Biochemist: Which surface of the target, a single-stranded DNA-binding protein, does this nanobody cover?

The target sequence is: MNKVFMIGNLTKDPDLRSTGNGVSVCSFRIAVNRRFPNQAGERVSDFFDVVAWRQLADVCGKYLAKGRKVAVVGELQTRTYDAKDGTKRYVTEIIADDVEFLTPRNQDGGDGGFGGGYGGGRHQAPAAPAADGFADIEDDELPF

The starting nanobody is: EVQLVESGGGLVQAGGSLRLSCVASGITGFISAMAWYRQPPGNERDWVATILTRFTFYADSVKGRFTVSRDNAKNTLYLQMNSLEPEDTATYYCWDFVREIWGQGTLVTVSS

The two are predicted to dock like this:
Amino acid sequence: MNKVFMIGNLTKDPDLRSTGNGVSVCSFRIAVNRRFPNQAGERVSDFFDVVAWRQLADVCGKYLAKGRKVAVVGELQTRTYDAKDGTKRYVTEIIADDVEFLTPRNQDGGDGGFGGGYGGGRHQAPAAPAADGFADIEDDELPF
Amino acid sequence: EVQLVESGGGLVQAGGSLRLSCVASGITGFISAMAWYRQPPGNERDWVATILTRFTFYADSVKGRFTVSRDNAKNTLYLQMNSLEPEDTATYYCWDFVREIWGQGTLVTVSS
């Protein structure tokens, strides 16, 4: 059995691409808060790479954006690639069977009358810190 | 002003059944991604079940015995609990993933 279910927020805009055969692929990363805070009382997030294919990729690329909350249902896959330095690298990704969008257009009580991209009723969003840089493959090394 | 209120808890003998309800009030639209958690005596809140639009998920300890469902017309989440065991004794809470709020809890006690 290989099945995962995760709920988290996108750390950046999704990356929608086509393969050489014209198949859509969409990659994104979600931040998932751990159950318990650390010793300093701070919430810690884990980061998971998600890959969607075909029609699901097109939907994700169209509707997702940084900070959006999603539920991802899928399975874990590992793959290998050769880095520029000749070493093999291992990457684990969630291959999505489904993605459910959990950020409503008009949030109840949380989306006050502010316009635009400064301050507002979104202060309950998860504290998803920027990734350390260890989680990303270099752009010119991406296998897709 | 958005509130979740659980009900349907009580005392039941092992092997029995209960149906819990969680009513959402003060919301615009419908409930969506929701979950049940439980806190046994002794201070741990554990995941029980989650309901999404197209999927339901259960903790291994309740799989096959509990069923989560919802009625969007009533903005109500349900947990049907069958074949109850003493280990199911806990305060049961509902959780709204979108609004990030807890209900106040309903106590379930399963006696042997």
């Amino acid at each position: 059995m290989n099945k995962v279910f995760m709920i988290g927020n996108l750390t950046k805009d999704p990356d929608l691409r086509s393969t050489g055969n014209g198949v859509s692929v969409c990659s994104f990363r979600i931040a998932v808060n751990r159950r318990f805070p650390n010793q300093a009382g701070e919430r810690v997030s884990d980061f998971f790479d998600v890959v969607a294919w075909r029609q699901l990729a097109d939907v994700c690329g169209k509707y997702l954006a940084k900070g959006r909350k999603v539920a991802v249902v899928g399975e874990l896959q590992t793959r290998t690639y050769d880095a520029k330095d000749g070493t093999k690298r291992y990457v684990t990704e969630i291959i999505a069977d489904d993605v459910e969008f959990l950020t409503p257009r008009n949030q109840d009580g949380g989306d006050g009358g502010f316009g635009g991209g400064y301050g507002g009723g979104r202060h309950q969003a998860p504290a998803a810190p920027a990734a350390d840089g260890f989680a990303d493959i270099e752009d010119d090394e991406l296998p897709f | 002003e958005v509130q979740l209120v659980e009900s349907g808890g009580g005392l039941v003998q092992a092997g029995g059944s209960l149906r819990l309800s969680c009513v959402a009030s003060g919301i615009t639209g419908f409930i969506s991604a929701m979950a049940w958690y439980r806190q046994p005596p002794g201070n741990e809140r554990d995941w029980v079940a989650t309901i999404l639009t197209r999927f339901t998920f259960y903790a291994d300890s309740v799989k096959g015995r509990f069923t989560v469902s919802r009625d969007n017309a009533k903005n109500t989440l349900y947990l049907q609990m069958n074949s109850l065991e003493p280990e199911d004794t806990a305060t049961y809470y509902c959780w709204d993933f979108v609004r990030e709020i807890w209900g106040q809890g309903t106590l379930v006690t399963v006696s042997s």

Structural biologist: It covers a patch of strands and neighbouring loops, where the target's hydrophobic F5, I7, A71, V73 and L102 lie alongside its charged R35, K69, D98 and E100. Numbering is sequential along each chain, with no antibody scheme. All structures and binding outcomes here are computed predictions, not laboratory measurements.

Biochemist: Should the binder mutation T28F be considered a downgrade from the starting sequence?

Structural biologist: No, a predicted upgrade, so it becomes the parent sequence, the one further mutations build on. In CDR1, threonine only grazes target D108, and phenylalanine has no lasting contact. The benefit may be indirect: the binder shifts, and its S32 gains a hydrogen bond to target E100.

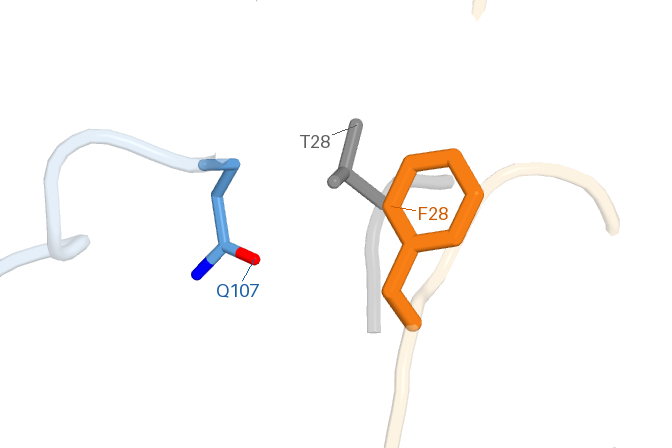
T28F near target Q107, with the old binder overlaid on the new pose, the old side chain gray, the new one orange and target residues blue. Each close-up shows one of several predicted models, with close polar atoms joined by dashes; only those that persist from model to model count as bonds in the text.

Biochemist: Would a variant with both S32P and F97Y bind more weakly than the parent sequence, or more strongly?

Structural biologist: More weakly, by prediction. Proline in CDR1 trades serine's hydrogen bond to target E100 for contact with target L102. In CDR3, tyrosine keeps phenylalanine's packing against target I7 and backbone hydrogen bond to target K69. This variant cannot separate their effects.

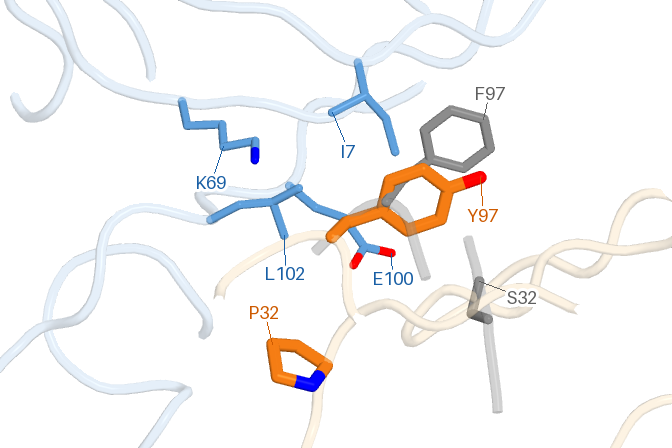
S32P and F97Y with target I7, K69, E100 and L102.

Biochemist: Describe the change in predicted affinity from S32P alone.

Structural biologist: Predicted affinity falls. Proline again meets target L102 but has no hydroxyl for target E100, and the binder's D46 loses its salt bridge to target R35 as the pose moves. S32P is enough to hurt this parent sequence, perhaps through those lost polar contacts.

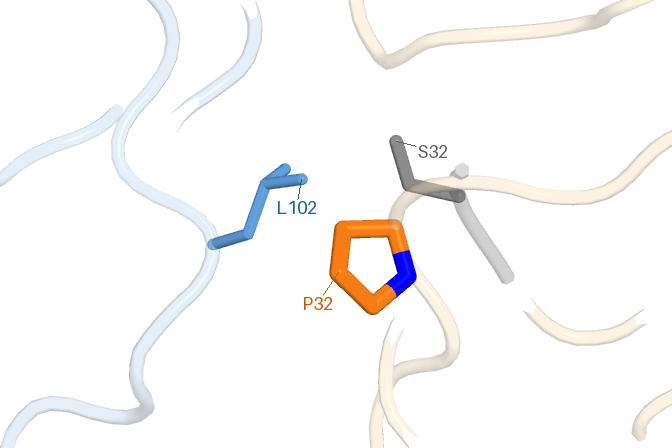
S32P beside target L102, with the old binder overlaid on the new pose.

Biochemist: F57N: keep or toss, binding-wise?

Structural biologist: Toss; predicted binding worsens greatly. This CDR2 phenylalanine rests against target F5 and V73, whereas asparagine scarcely reaches F5. The binder's W47 also loses contact with F5, though its L52 gains one. A small polar amide probably cannot cover this hydrophobic patch as the ring does.

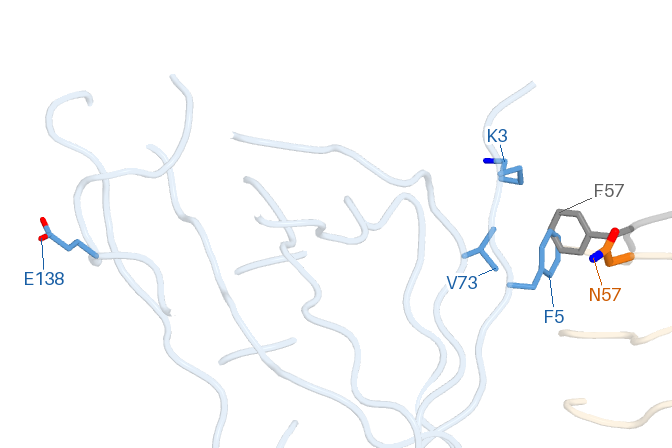
F57N with target K3, F5, V73 and E138.

Biochemist: Is F55H a downgrade from the parent sequence?

Structural biologist: No, it is a predicted upgrade and is carried forward. Histidine preserves this CDR2 position's packing against target V73 and D98 and adds a hydrogen bond to D98. A polar ring plausibly suits the boundary between a hydrophobic residue and an acidic one.

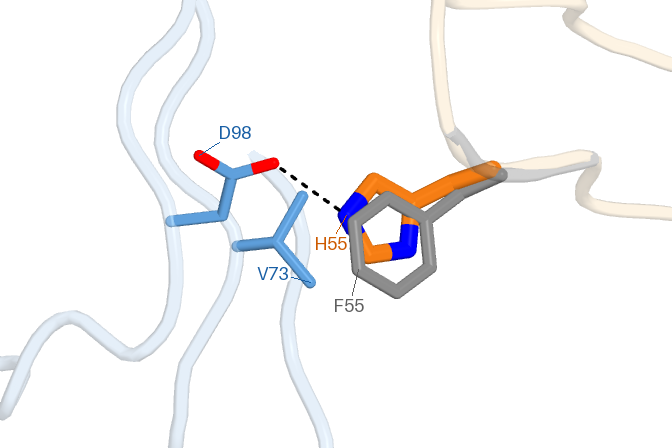
F55H with target V73 and D98, the old binder overlaid on the new pose.

Biochemist: Would R99H weaken binding or strengthen it?

Structural biologist: Probably neither; the predictions are roughly equal, and arginine stays. Neither side chain makes a persistent target contact from this CDR3 position.

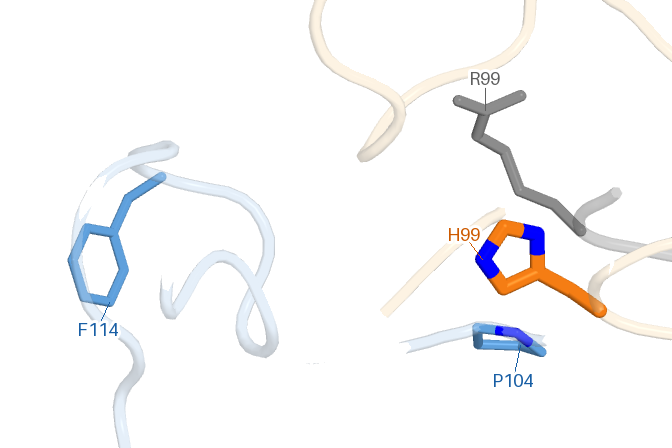
R99H with target P104 and F114.

Biochemist: How does predicted affinity change with T50F?

Structural biologist: Predicted affinity falls. Threonine in CDR2 sits against target F5, and phenylalanine reaches target I7 as well. The added contact doesn't explain the decline, though the binder moves, so the ring may be too bulky here.

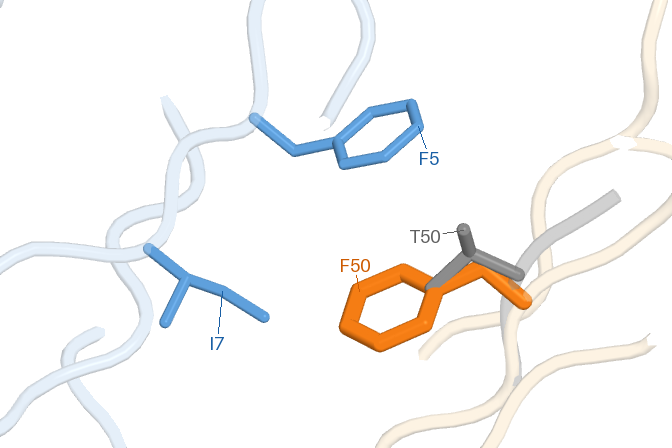
T50F with target F5 and I7.

Biochemist: Keep or toss A33Q?

Structural biologist: Toss; modelled binding worsens. Glutamine retains this CDR1 alanine's contact with target L102 and adds hydrogen bonds to target E100 and the backbone of target F101. However, the binder shifts and its S32 loses its own bond to that glutamate. The new bonds may not repay the cost of accommodating a longer side chain.

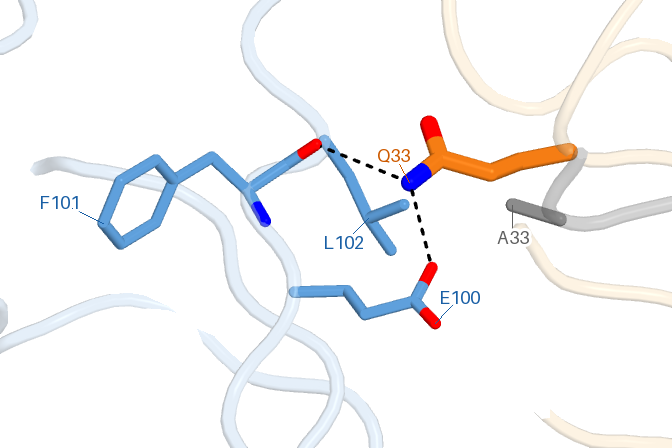
A33Q with target E100, F101 and L102.

Biochemist: Should H55Y count as a downgrade?

Structural biologist: No, essentially a lateral move in the predictions, so histidine remains. Tyrosine still lies against target V73 and D98 but lacks the hydrogen bond to D98. That bond therefore seems dispensable, and what histidine and tyrosine share, a ring with a polar group, may matter more.

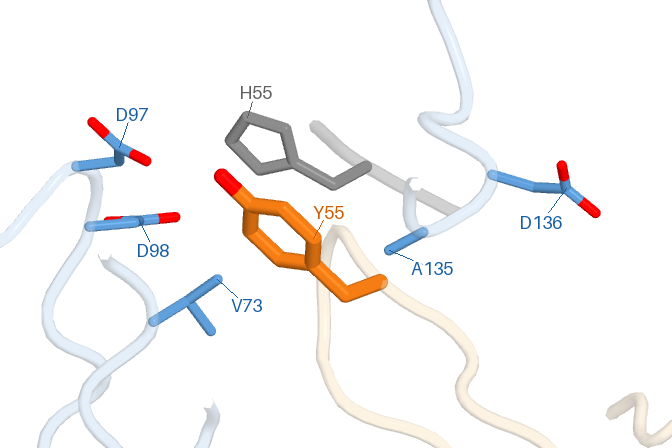
H55Y with target V73, D97, D98, A135 and D136.

Biochemist: Would L52T together with V98L bind more weakly or more strongly?

Structural biologist: Weaker binding is expected. In CDR2, position 52 exchanges contact with target A71 for contact with target F5 and a hydrogen bond to target E100. In CDR3, leucine touches target L102 as valine does. The binder's R54 gains bonds to target V99 and E100, while its S32 loses one to E100. Neither mutation can be blamed individually.

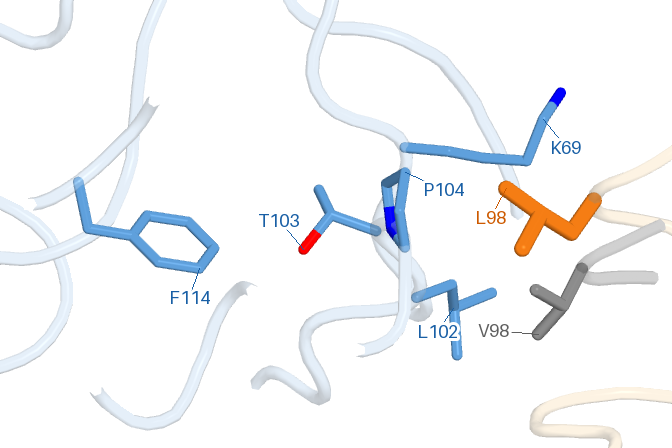
V98L with target K69, L102, T103, P104 and F114.

Biochemist: Describe what F97E does to predicted affinity.

Structural biologist: Predicted affinity holds steady, and the parent sequence stands. Glutamate maintains both the packing against target I7 and the backbone hydrogen bond to target K69, suggesting that a ring is optional here. Elsewhere, target E100 loses its bond with binder S32 but gains contacts with binder L52 and R54.

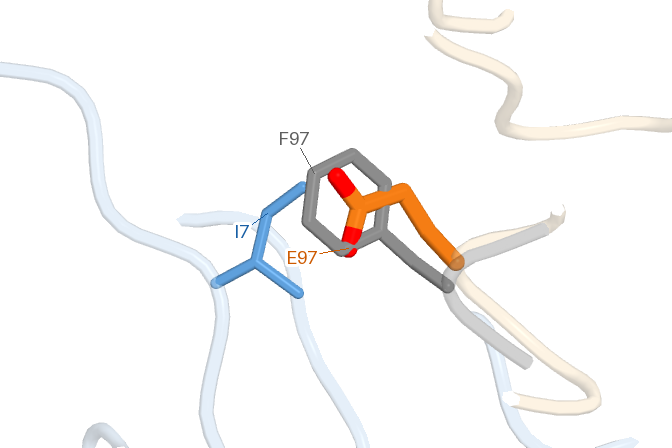
F97E beside target I7, with the old binder overlaid on the new pose.

Biochemist: S32P with F97Y, on the current parent sequence: keep or toss?

Structural biologist: Keep; predicted binding improves, and both join the parent sequence. As before, proline swaps the bond to target E100 for contact with target L102, and tyrosine preserves the contacts with target I7 and K69. This time, binder L52 also meets target E100, and binder R54 gains backbone-mediated hydrogen bonds to target V99 and E100. Only F55H distinguishes the two backgrounds, so the pair's effect appears to depend on position 55, perhaps through how CDR2 settles.

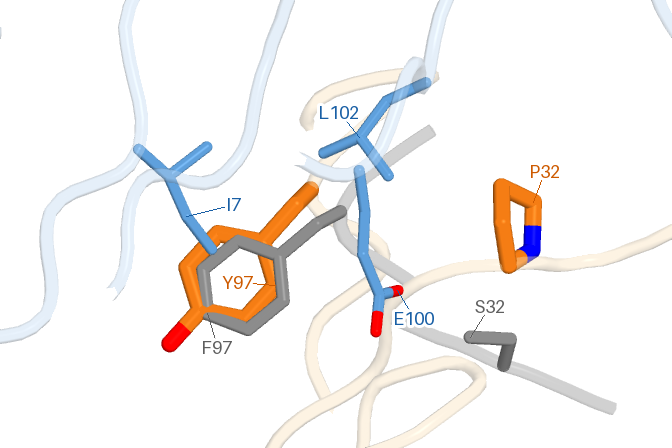
S32P and F97Y with target I7, E100 and L102.

Biochemist: Is G29S a step down from that parent sequence?

Structural biologist: No, a predicted sideways step, and it isn't adopted. Neither glycine nor serine holds on to the target from this CDR1 position. Binder L52 loses its contact with target E100 at no evident cost.

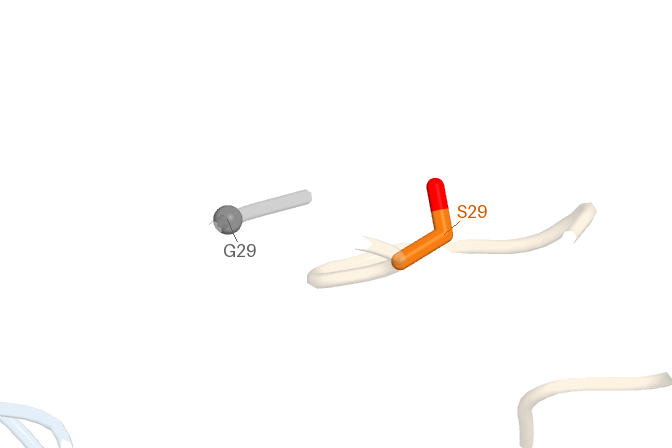
G29S, with the old binder overlaid on the new pose and no target residue close enough to draw.

Biochemist: Would Y97I make binding weaker or stronger?

Structural biologist: Weaker, the prediction says. Isoleucine still touches target I7, but the backbone hydrogen bond to target K69 disappears, as does the contact between binder W47 and target F5. Phenylalanine, tyrosine and glutamate all support that bond, so isoleucine's branching next to the backbone may disturb its geometry.

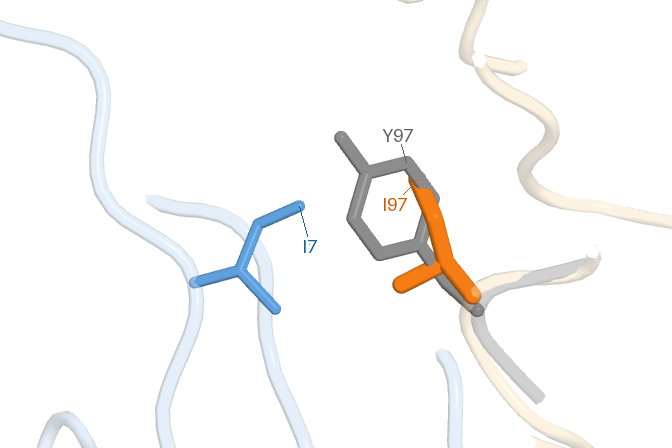
Y97I beside target I7, with the old binder overlaid on the new pose.

Biochemist: What happens to predicted affinity with L52F?

Structural biologist: Predicted affinity drops. Leucine contacts target A71 and E100, and phenylalanine adds target F5, I7 and V73. Those contacts alone don't account for the loss. As at position 50, a large ring may push the binder into a less favorable fit.

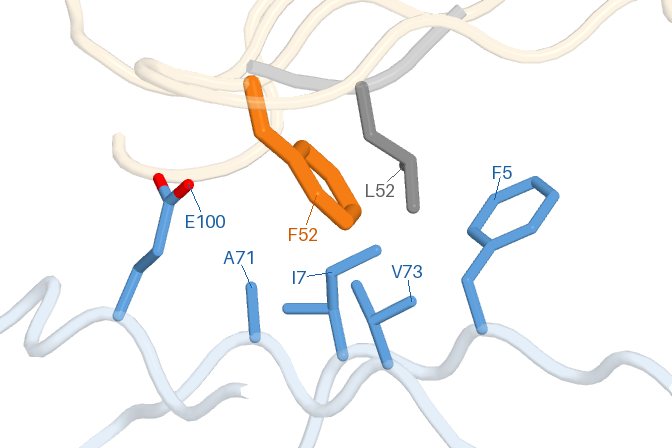
L52F with target F5, I7, A71, V73 and E100.

Biochemist: I31A: keep or toss?

Structural biologist: Either; predicted binding is about the same, so isoleucine stays. Neither residue engages the target consistently from this CDR1 position.

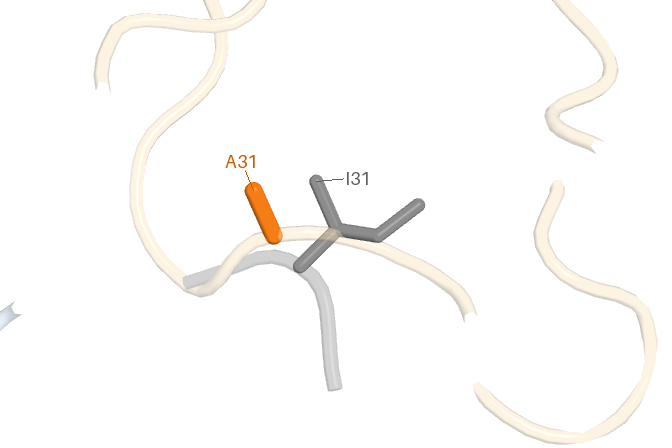
I31A, with no target residue close enough to draw.

Biochemist: Which design comes out best overall?

Structural biologist: The one carrying T28F, S32P, F55H and F97Y. It is predicted to bind far better than the start, with moderate confidence in its modelled interface.

Its sequence is: EVQLVESGGGLVQAGGSLRLSCVASGIFGFIPAMAWYRQPPGNERDWVATILTRHTFYADSVKGRFTVSRDNAKNTLYLQMNSLEPEDTATYYCWDYVREIWGQGTLVTVSS

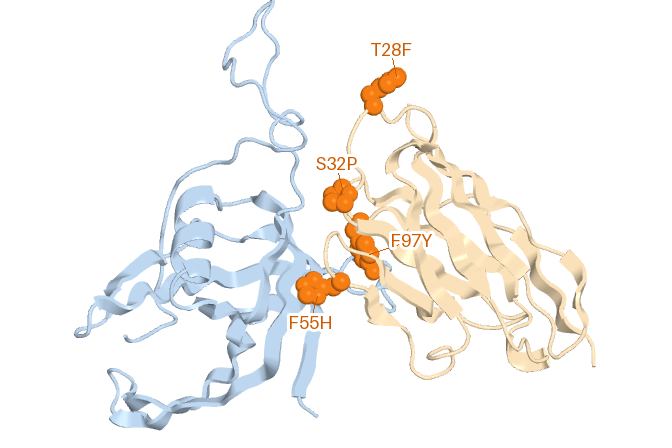
The whole final complex, with the target pale blue, the binder pale orange and side chains that differ from the start as orange spheres.

Biochemist: What does this target want from a binder?

Structural biologist: The predictions favor hydrophobic cover with polar partners beside it. The binder's W47, T50 and F57 cover target F5, with a large hydrophobic side chain looking especially valuable at 57, while its P32, A33 and V98 gather around target L102. Binder T53 and R54 engage target E100, and R54 also pairs with target D98. The binder's own E44 and E100 form salt bridges with target R35 and K69, respectively.

They also favor a polar ring at binder position 55, leucine at 52, small residues at 33 and 50, and a residue at 97 that meets target I7 while preserving the backbone bond to target K69. Phenylalanine at 28 seems to help indirectly, and proline at 32 is favored only in company with H55 and Y97.

They argue against asparagine at 57, isoleucine at 97 and extra bulk at 33, 50 or 52, even when it adds contacts. The mutations at 29, 31 and 99, which lack stable target contacts, make little predicted difference.